# Designing a nanobody against a Streptomyces polyketide cyclase

A phenylalanine on a strand is the lone aromatic residue of this site on a Streptomyces polyketide cyclase. Around it lie glycines, other small residues and several charged side chains.

Target sequence: MSGSIAQGTSQTHGNAHILHFLVRLPKRMEDVWPAVATPEGLSGWCTAVGFLQPRLDGAVSLPELGSGRVTAWDVDRVAEYTLEGGGRLRFHLERDGDTASVLRFTREFRGEGENEAVWRTRFERLIEYLGRG

Starting nanobody (VHH): QVQLQESGGGLVQAGGSLRLSCAASGYTSGIDVMGWYRQAPGKEREFVAAIDLDGTTGYADSVKGRFTISRDNAKNTVYLQMNSLKPEDTAVYYCAALVVGRRSRWYWGQGTQVTVSS

Predicted starting complex, target first:
Amino acid sequence: MSGSIAQGTSQTHGNAHILHFLVRLPKRMEDVWPAVATPEGLSGWCTAVGFLQPRLDGAVSLPELGSGRVTAWDVDRVAEYTLEGGGRLRFHLERDGDTASVLRFTREFRGEGENEAVWRTRFERLIEYLGRG
Amino acid sequence: QVQLQESGGGLVQAGGSLRLSCAASGYTSGIDVMGWYRQAPGKEREFVAAIDLDGTTGYADSVKGRFTISRDNAKNTVYLQMNSLKPEDTAVYYCAALVVGRRSRWYWGQGTQVTVSS
Repeated sequence: MSGSIAQGTSQTHGNAHILHFLVRLPKRMEDVWPAVATPEGLSGWCTAVGFLQPRLDGAVSLPELGSGRVTAWDVDRVAEYTLEGGGRLRFHLERDGDTASVLRFTREFRGEGENEAVWRTRFERLIEYLGRG
Repeated sequence: QVQLQESGGGLVQAGGSLRLSCAASGYTSGIDVMGWYRQAPGKEREFVAAIDLDGTTGYADSVKGRFTISRDNAKNTVYLQMNSLKPEDTAVYYCAALVVGRRSRWYWGQGTQVTVSS
């Protein structure tokens, strides 16, 4: 089974924006978790990481997006990063049978930010990143 | 609850060195992460370096190999050793601390000017 980006949607109300993606991945959620929950992982496909304490209320600094705190942390399942002035990123992994997983991603921000196309490209990189092993 | 005071900024020629210090006072027992950000005229504030209680460090790519962060936990003080300075390093440098509590919060200093002449 190969990975696929199922659907990306965007919602805008005023200057508030929410992007949703559903990504099917040919790896178990436990094997995907490091890609969304470690500096090495996130830097490999998503965005540069300056600093990350991998725990609830830990510090996070993403040079391209902002700095803030870890606002949800459920190992193998949920990593959420809330940035001062930079919005929020939420990675929610769900099991999909014995060998696959689904990533439910939400990006929330105000004003200018990354559009749907930027995130589609990033998720294509995630699929490639996970294929390298 | 936490006050942060930077010092050590100034004017230096390119290739030179400076050492910044930031002392924390007030509710210092809750401080976990200390670090440095900078803001140049006309630019957004950017991450420079951070260090936690366990000594884990992180650096922006633009300063790796030239800047070193360290801390003295007994003095609640963080240091930034800046070597091989470039005009591009000219900025106001802000100390920052993450204070753990019922709600963890970031606290910021007033900043110290670093000017690197070419």

Every structure and binding effect described here is computed, and none is measured. Numbering runs sequentially along each chain, without an antibody scheme. Each mutant is made from and compared with the incumbent, the best design so far.

## 1. D52Y

The binder's D52, in CDR2, rests against target F51. With tyrosine there, predicted affinity falls. No reliable pose emerges, so crowding by the larger ring is only a guess.

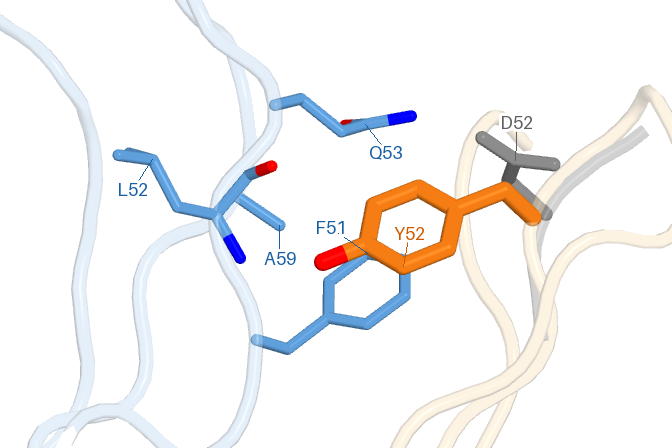
D52Y overlaid on the earlier pose, with the old side chain gray, the new one orange, and target residues including F51 and Q53 blue. Throughout, dashed lines are the polar contacts of just the one model drawn; the text follows the consensus of the predictions, so the two can differ.

## 2. L98F

In CDR3, L98 touches target A59. Phenylalanine comes out far ahead in the prediction, and this mutant becomes the incumbent. The ring spans target G58, A59 and R69, while binder S104 gains a hydrogen bond to target D57. Glycine and alanine probably leave a shallow surface that a flat ring covers better than leucine.

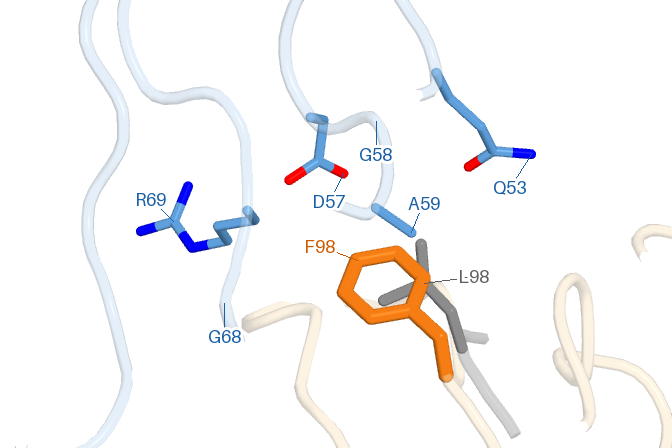
L98F beside target G58, A59 and R69.

## 3. D32R/F98L

D32 in CDR1 hydrogen-bonds to target Q53 and forms a salt bridge with R55, while binder F98 covers target G58, A59 and R69. The pair of replacements is inferior by the score. The nanobody docks differently, with both new residues against target P63. Since the starting design also has L98, arginine is the likely cause of the move, perhaps through repulsion from target R55.

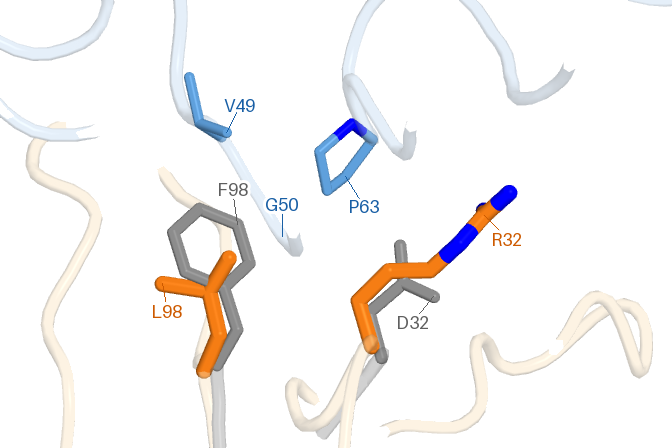
D32R/F98L near target V49, G50 and P63, with the old binder overlaid on the new pose.

## 4. V33W

CDR1's V33 nestles among target F51, Q53 and A59. Predicted affinity falls sharply with tryptophan. The complex cannot be modelled with confidence, plausibly because a space suited to valine cannot hold an indole.

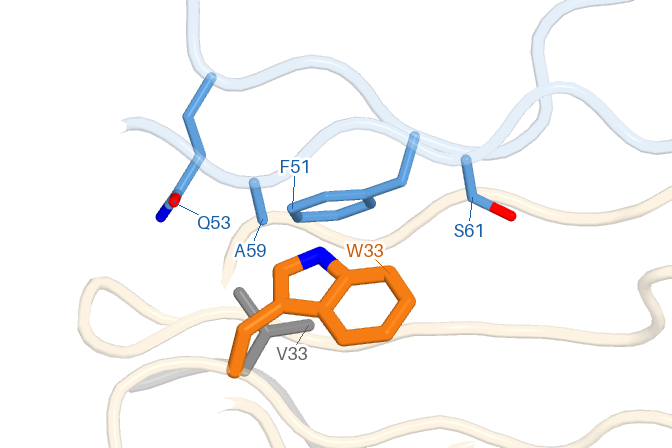
V33W placed on the earlier pose, by target F51, Q53 and A59.

## 5. W106Y

W106 in CDR3 lies across target A59, S67, G68 and E84. It hydrogen-bonds to the G68 backbone, and its own backbone bonds to E84. Tyrosine comes out behind in the prediction. It loses the A59 contact and the G68 hydrogen bond, suggesting that the indole's reach and NH group matter.

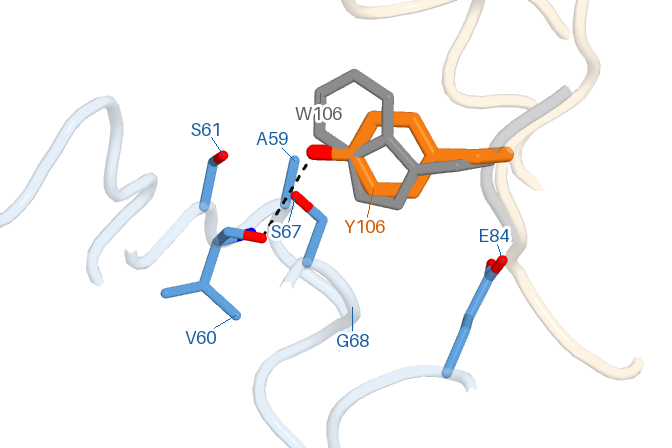
W106Y with target A59, S67, G68 and E84.

## 6. V33T/T57I

Binder V33 contacts target F51, Q53 and A59, whereas T57 in CDR2 only grazes F51. By the score, this mutant is inferior. T33 keeps only the F51 contact, and I57 stays peripheral. Reduced packing at 33 is a reasonable suspect, though neither replacement is tested alone.

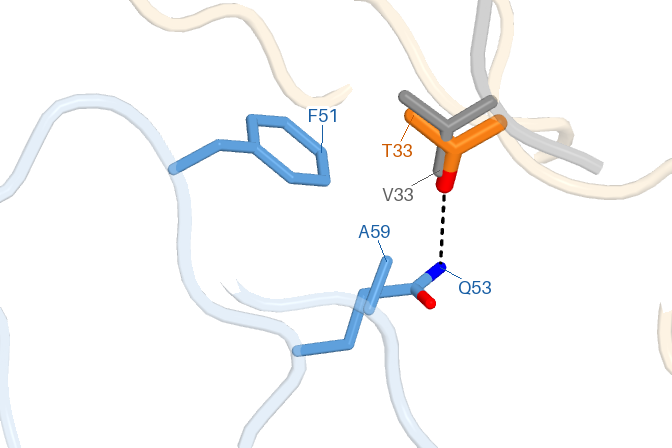
V33T among target F51, Q53 and A59.

## 7. F98L/S104L

Both positions are in CDR3, where F98 sits on target G58, A59 and R69, and S104 hydrogen-bonds to target D57. The prediction puts the mutant far behind, with no dependable pose. The starting design docks with L98, which points to trouble from S104L: leucine cannot hydrogen-bond to a carboxylate through its side chain.

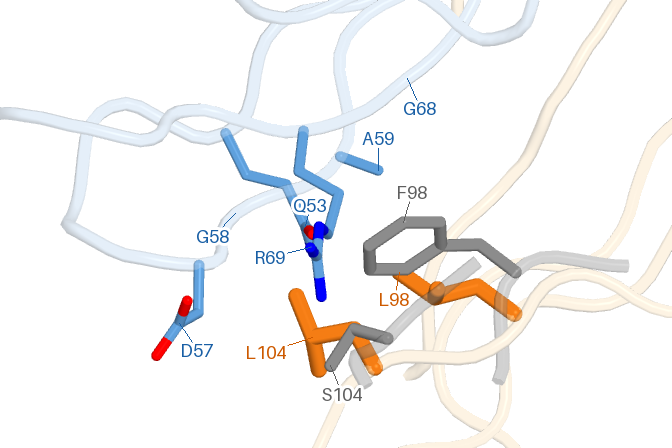
F98L/S104L with target D57, G58, A59 and R69.

## 8. D52E

In the incumbent, D52 touches target F51 and also hydrogen-bonds to Q53. Lengthening it by one methylene makes predicted affinity fall steeply. Glutamate keeps both interactions and adds packing against Q53, so the contacts do not explain the loss.

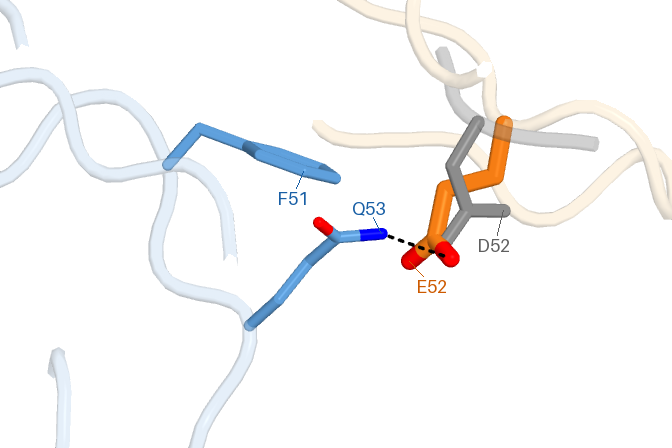
D52E next to target F51 and Q53.

## 9. F98D

Aspartate replaces the binder ring that covers target G58, A59 and R69. The result is far inferior by the score and has no convincing docked structure. Any attraction to R69 probably cannot repay the lost packing and the cost of burying a charge.

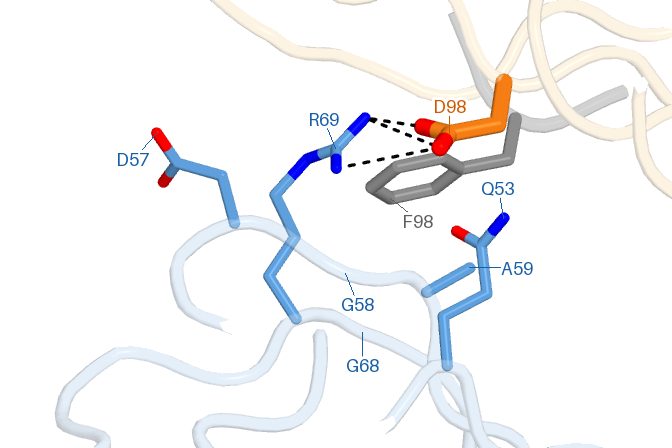
F98D alongside target G58, A59 and R69.

## 10. T56S

T56 in CDR2 leans on target F51. With serine, predicted affinity is essentially unchanged, and the incumbent stays. The smaller residue hardly reaches F51, so threonine's methyl seems to contribute little.

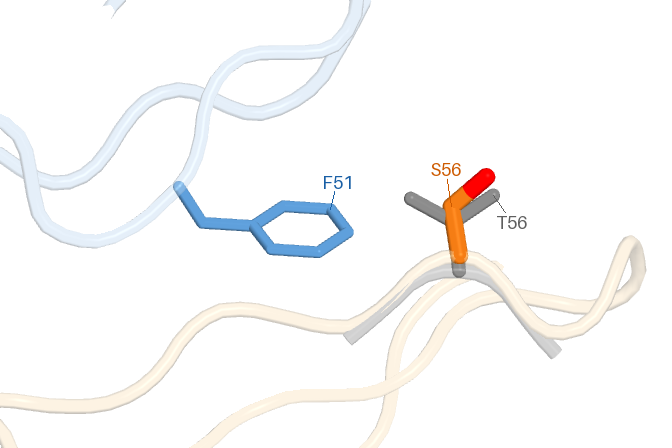
T56S near target F51.

## 11. D52Q/W106I

Binder D52 engages target F51 and Q53, and binder W106 spans target A59, S67, G68 and E84. Together the replacements come out far behind in the prediction. Q52 holds Q53 but leaves F51, and I106 loses A59 and G68. Binder F98 also trades target G58 and R69 for F51 and S67. Either replacement could underlie this rearrangement.

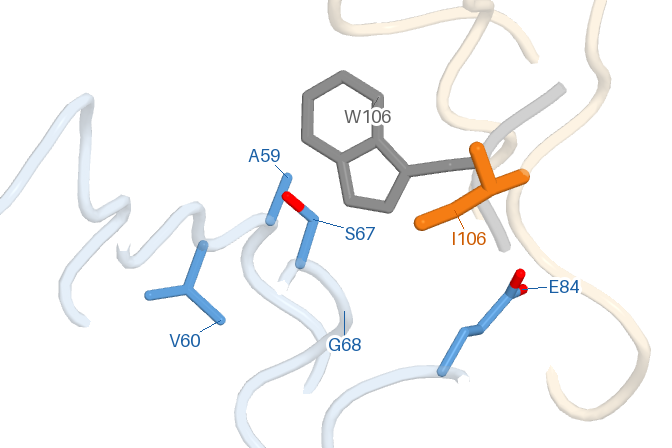
W106I with target A59, S67, G68 and E84.

## 12. D32G/F98Y

The binder's D32 pairs with target Q53 and R55, and its F98 lies over target G58, A59 and R69. Predicted affinity falls a long way. G32 makes no lasting contact, and binder D52 slips off target F51. Y98 retains the ring's packing and adds a hydrogen bond to the target D57 backbone. The cost could come from a looser CDR1, a partly buried hydroxyl, or both.

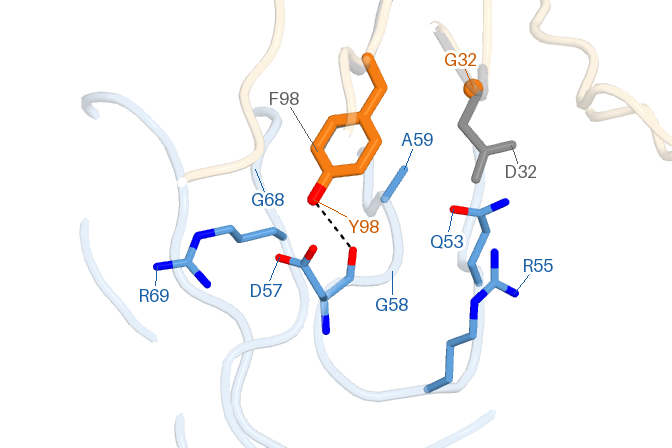
D32G/F98Y with target Q53, R55, D57, A59 and R69.

## 13. W106F

Phenylalanine takes the place of the CDR3 indole, which covers target A59, S67, G68 and E84 and bonds to the G68 backbone. By the score it is far inferior. No trustworthy pose is available, but a smaller ring with no hydrogen-bond donor probably supplies even less of what tryptophan offers than tyrosine does.

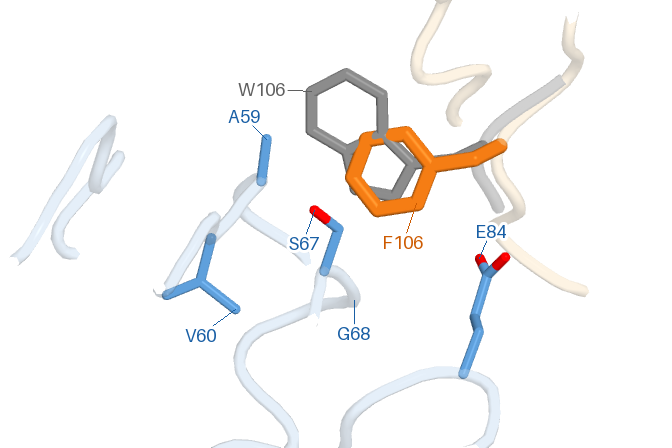
W106F superimposed on the earlier pose, by target A59, S67, G68 and E84.

## 14. D32N

Binder D32 has a hydrogen bond to target Q53 and a salt bridge to R55. Asparagine comes out about level in the prediction, so aspartate is retained. The hydrogen bond survives without the salt bridge, suggesting that the charge pair adds little.

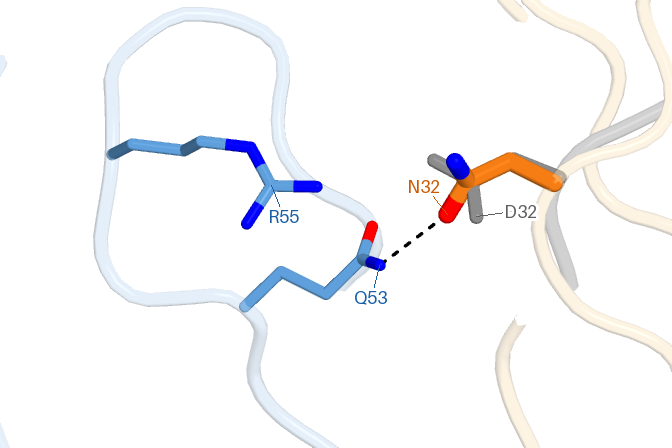
D32N beside target Q53 and R55.

## 15. I51T/W106Y

I51 in CDR2 just brushes target F51, while binder W106 stretches over target A59, S67, G68 and E84. Predicted affinity falls. T51 remains marginal, and Y106 bonds to the target V60 backbone but again loses the A59 contact and the G68 hydrogen bond. W106Y also trails on its own, so it may account for the result.

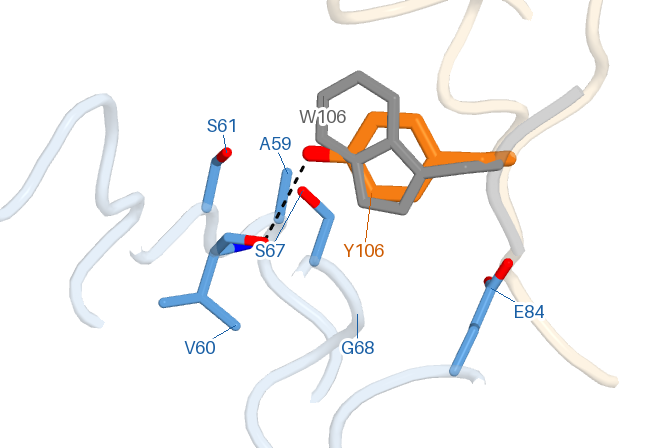
W106Y with target A59, V60, G68 and E84.

## 16. T56I/G58R

In CDR2, T56 rests on target F51, and the binder's own G58 skims target G50 and F51. This mutant comes out ahead in the prediction and becomes the incumbent. R58 lies against target P39 and F51 and hydrogen-bonds to the backbones of V49 and G50, while I56 scarcely meets F51. Binder Y37 gains packing on target S61, and binder W106 on target V60 and S61. Arginine's length and donor groups offer a plausible explanation, but no mutant separates the two replacements.

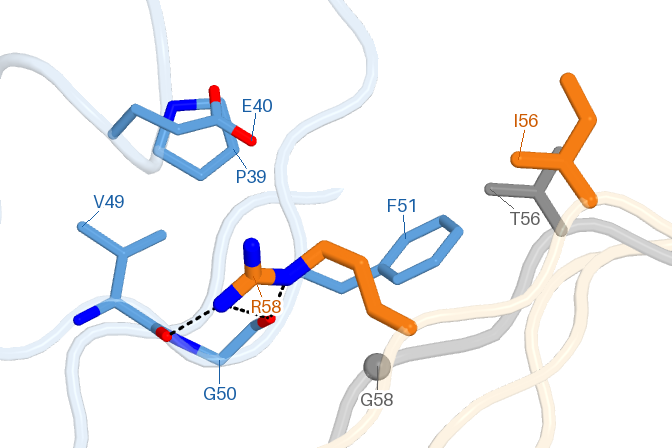
T56I/G58R with target P39, V49, G50 and F51.

## The resulting design

The best design overall carries T56I/G58R/L98F and comes out far ahead of the start in the prediction, with a confidently modelled interface.

Final sequence: QVQLQESGGGLVQAGGSLRLSCAASGYTSGIDVMGWYRQAPGKEREFVAAIDLDGITRYADSVKGRFTISRDNAKNTVYLQMNSLKPEDTAVYYCAAFVVGRRSRWYWGQGTQVTVSS

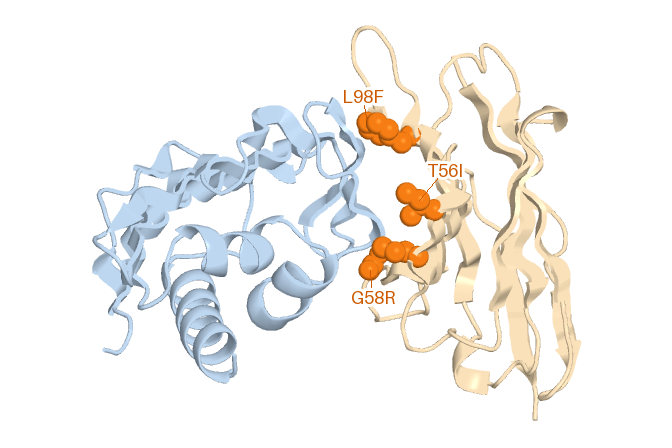
The whole final complex, with the target pale blue, the binder pale orange and the side chains that differ from the start as orange spheres.

## What this target wants

The predictions favor broad aromatic side chains from CDR3 over the target's small strand residues. That means phenylalanine at binder position 98, covering target G58, A59 and R69, and tryptophan at 106, combining wide packing with hydrogen bonds to the target backbone. A small donor at 104 appears to suit target D57.

Around target F51, they favor keeping the binder's compact V33 and D52. Arginine at 58, reaching the target backbone, is favored in combination with isoleucine at 56. Position 32 accepts aspartate or asparagine, either of which bonds to target Q53. Framework Y37 and F47 also make contact but are untested.

The computed results argue against tryptophan at 33, longer side chains at 52, leucine or aspartate at 98, and smaller rings at 106. Evidence from paired replacements also discourages arginine or glycine at 32 and leucine at 104, though less firmly.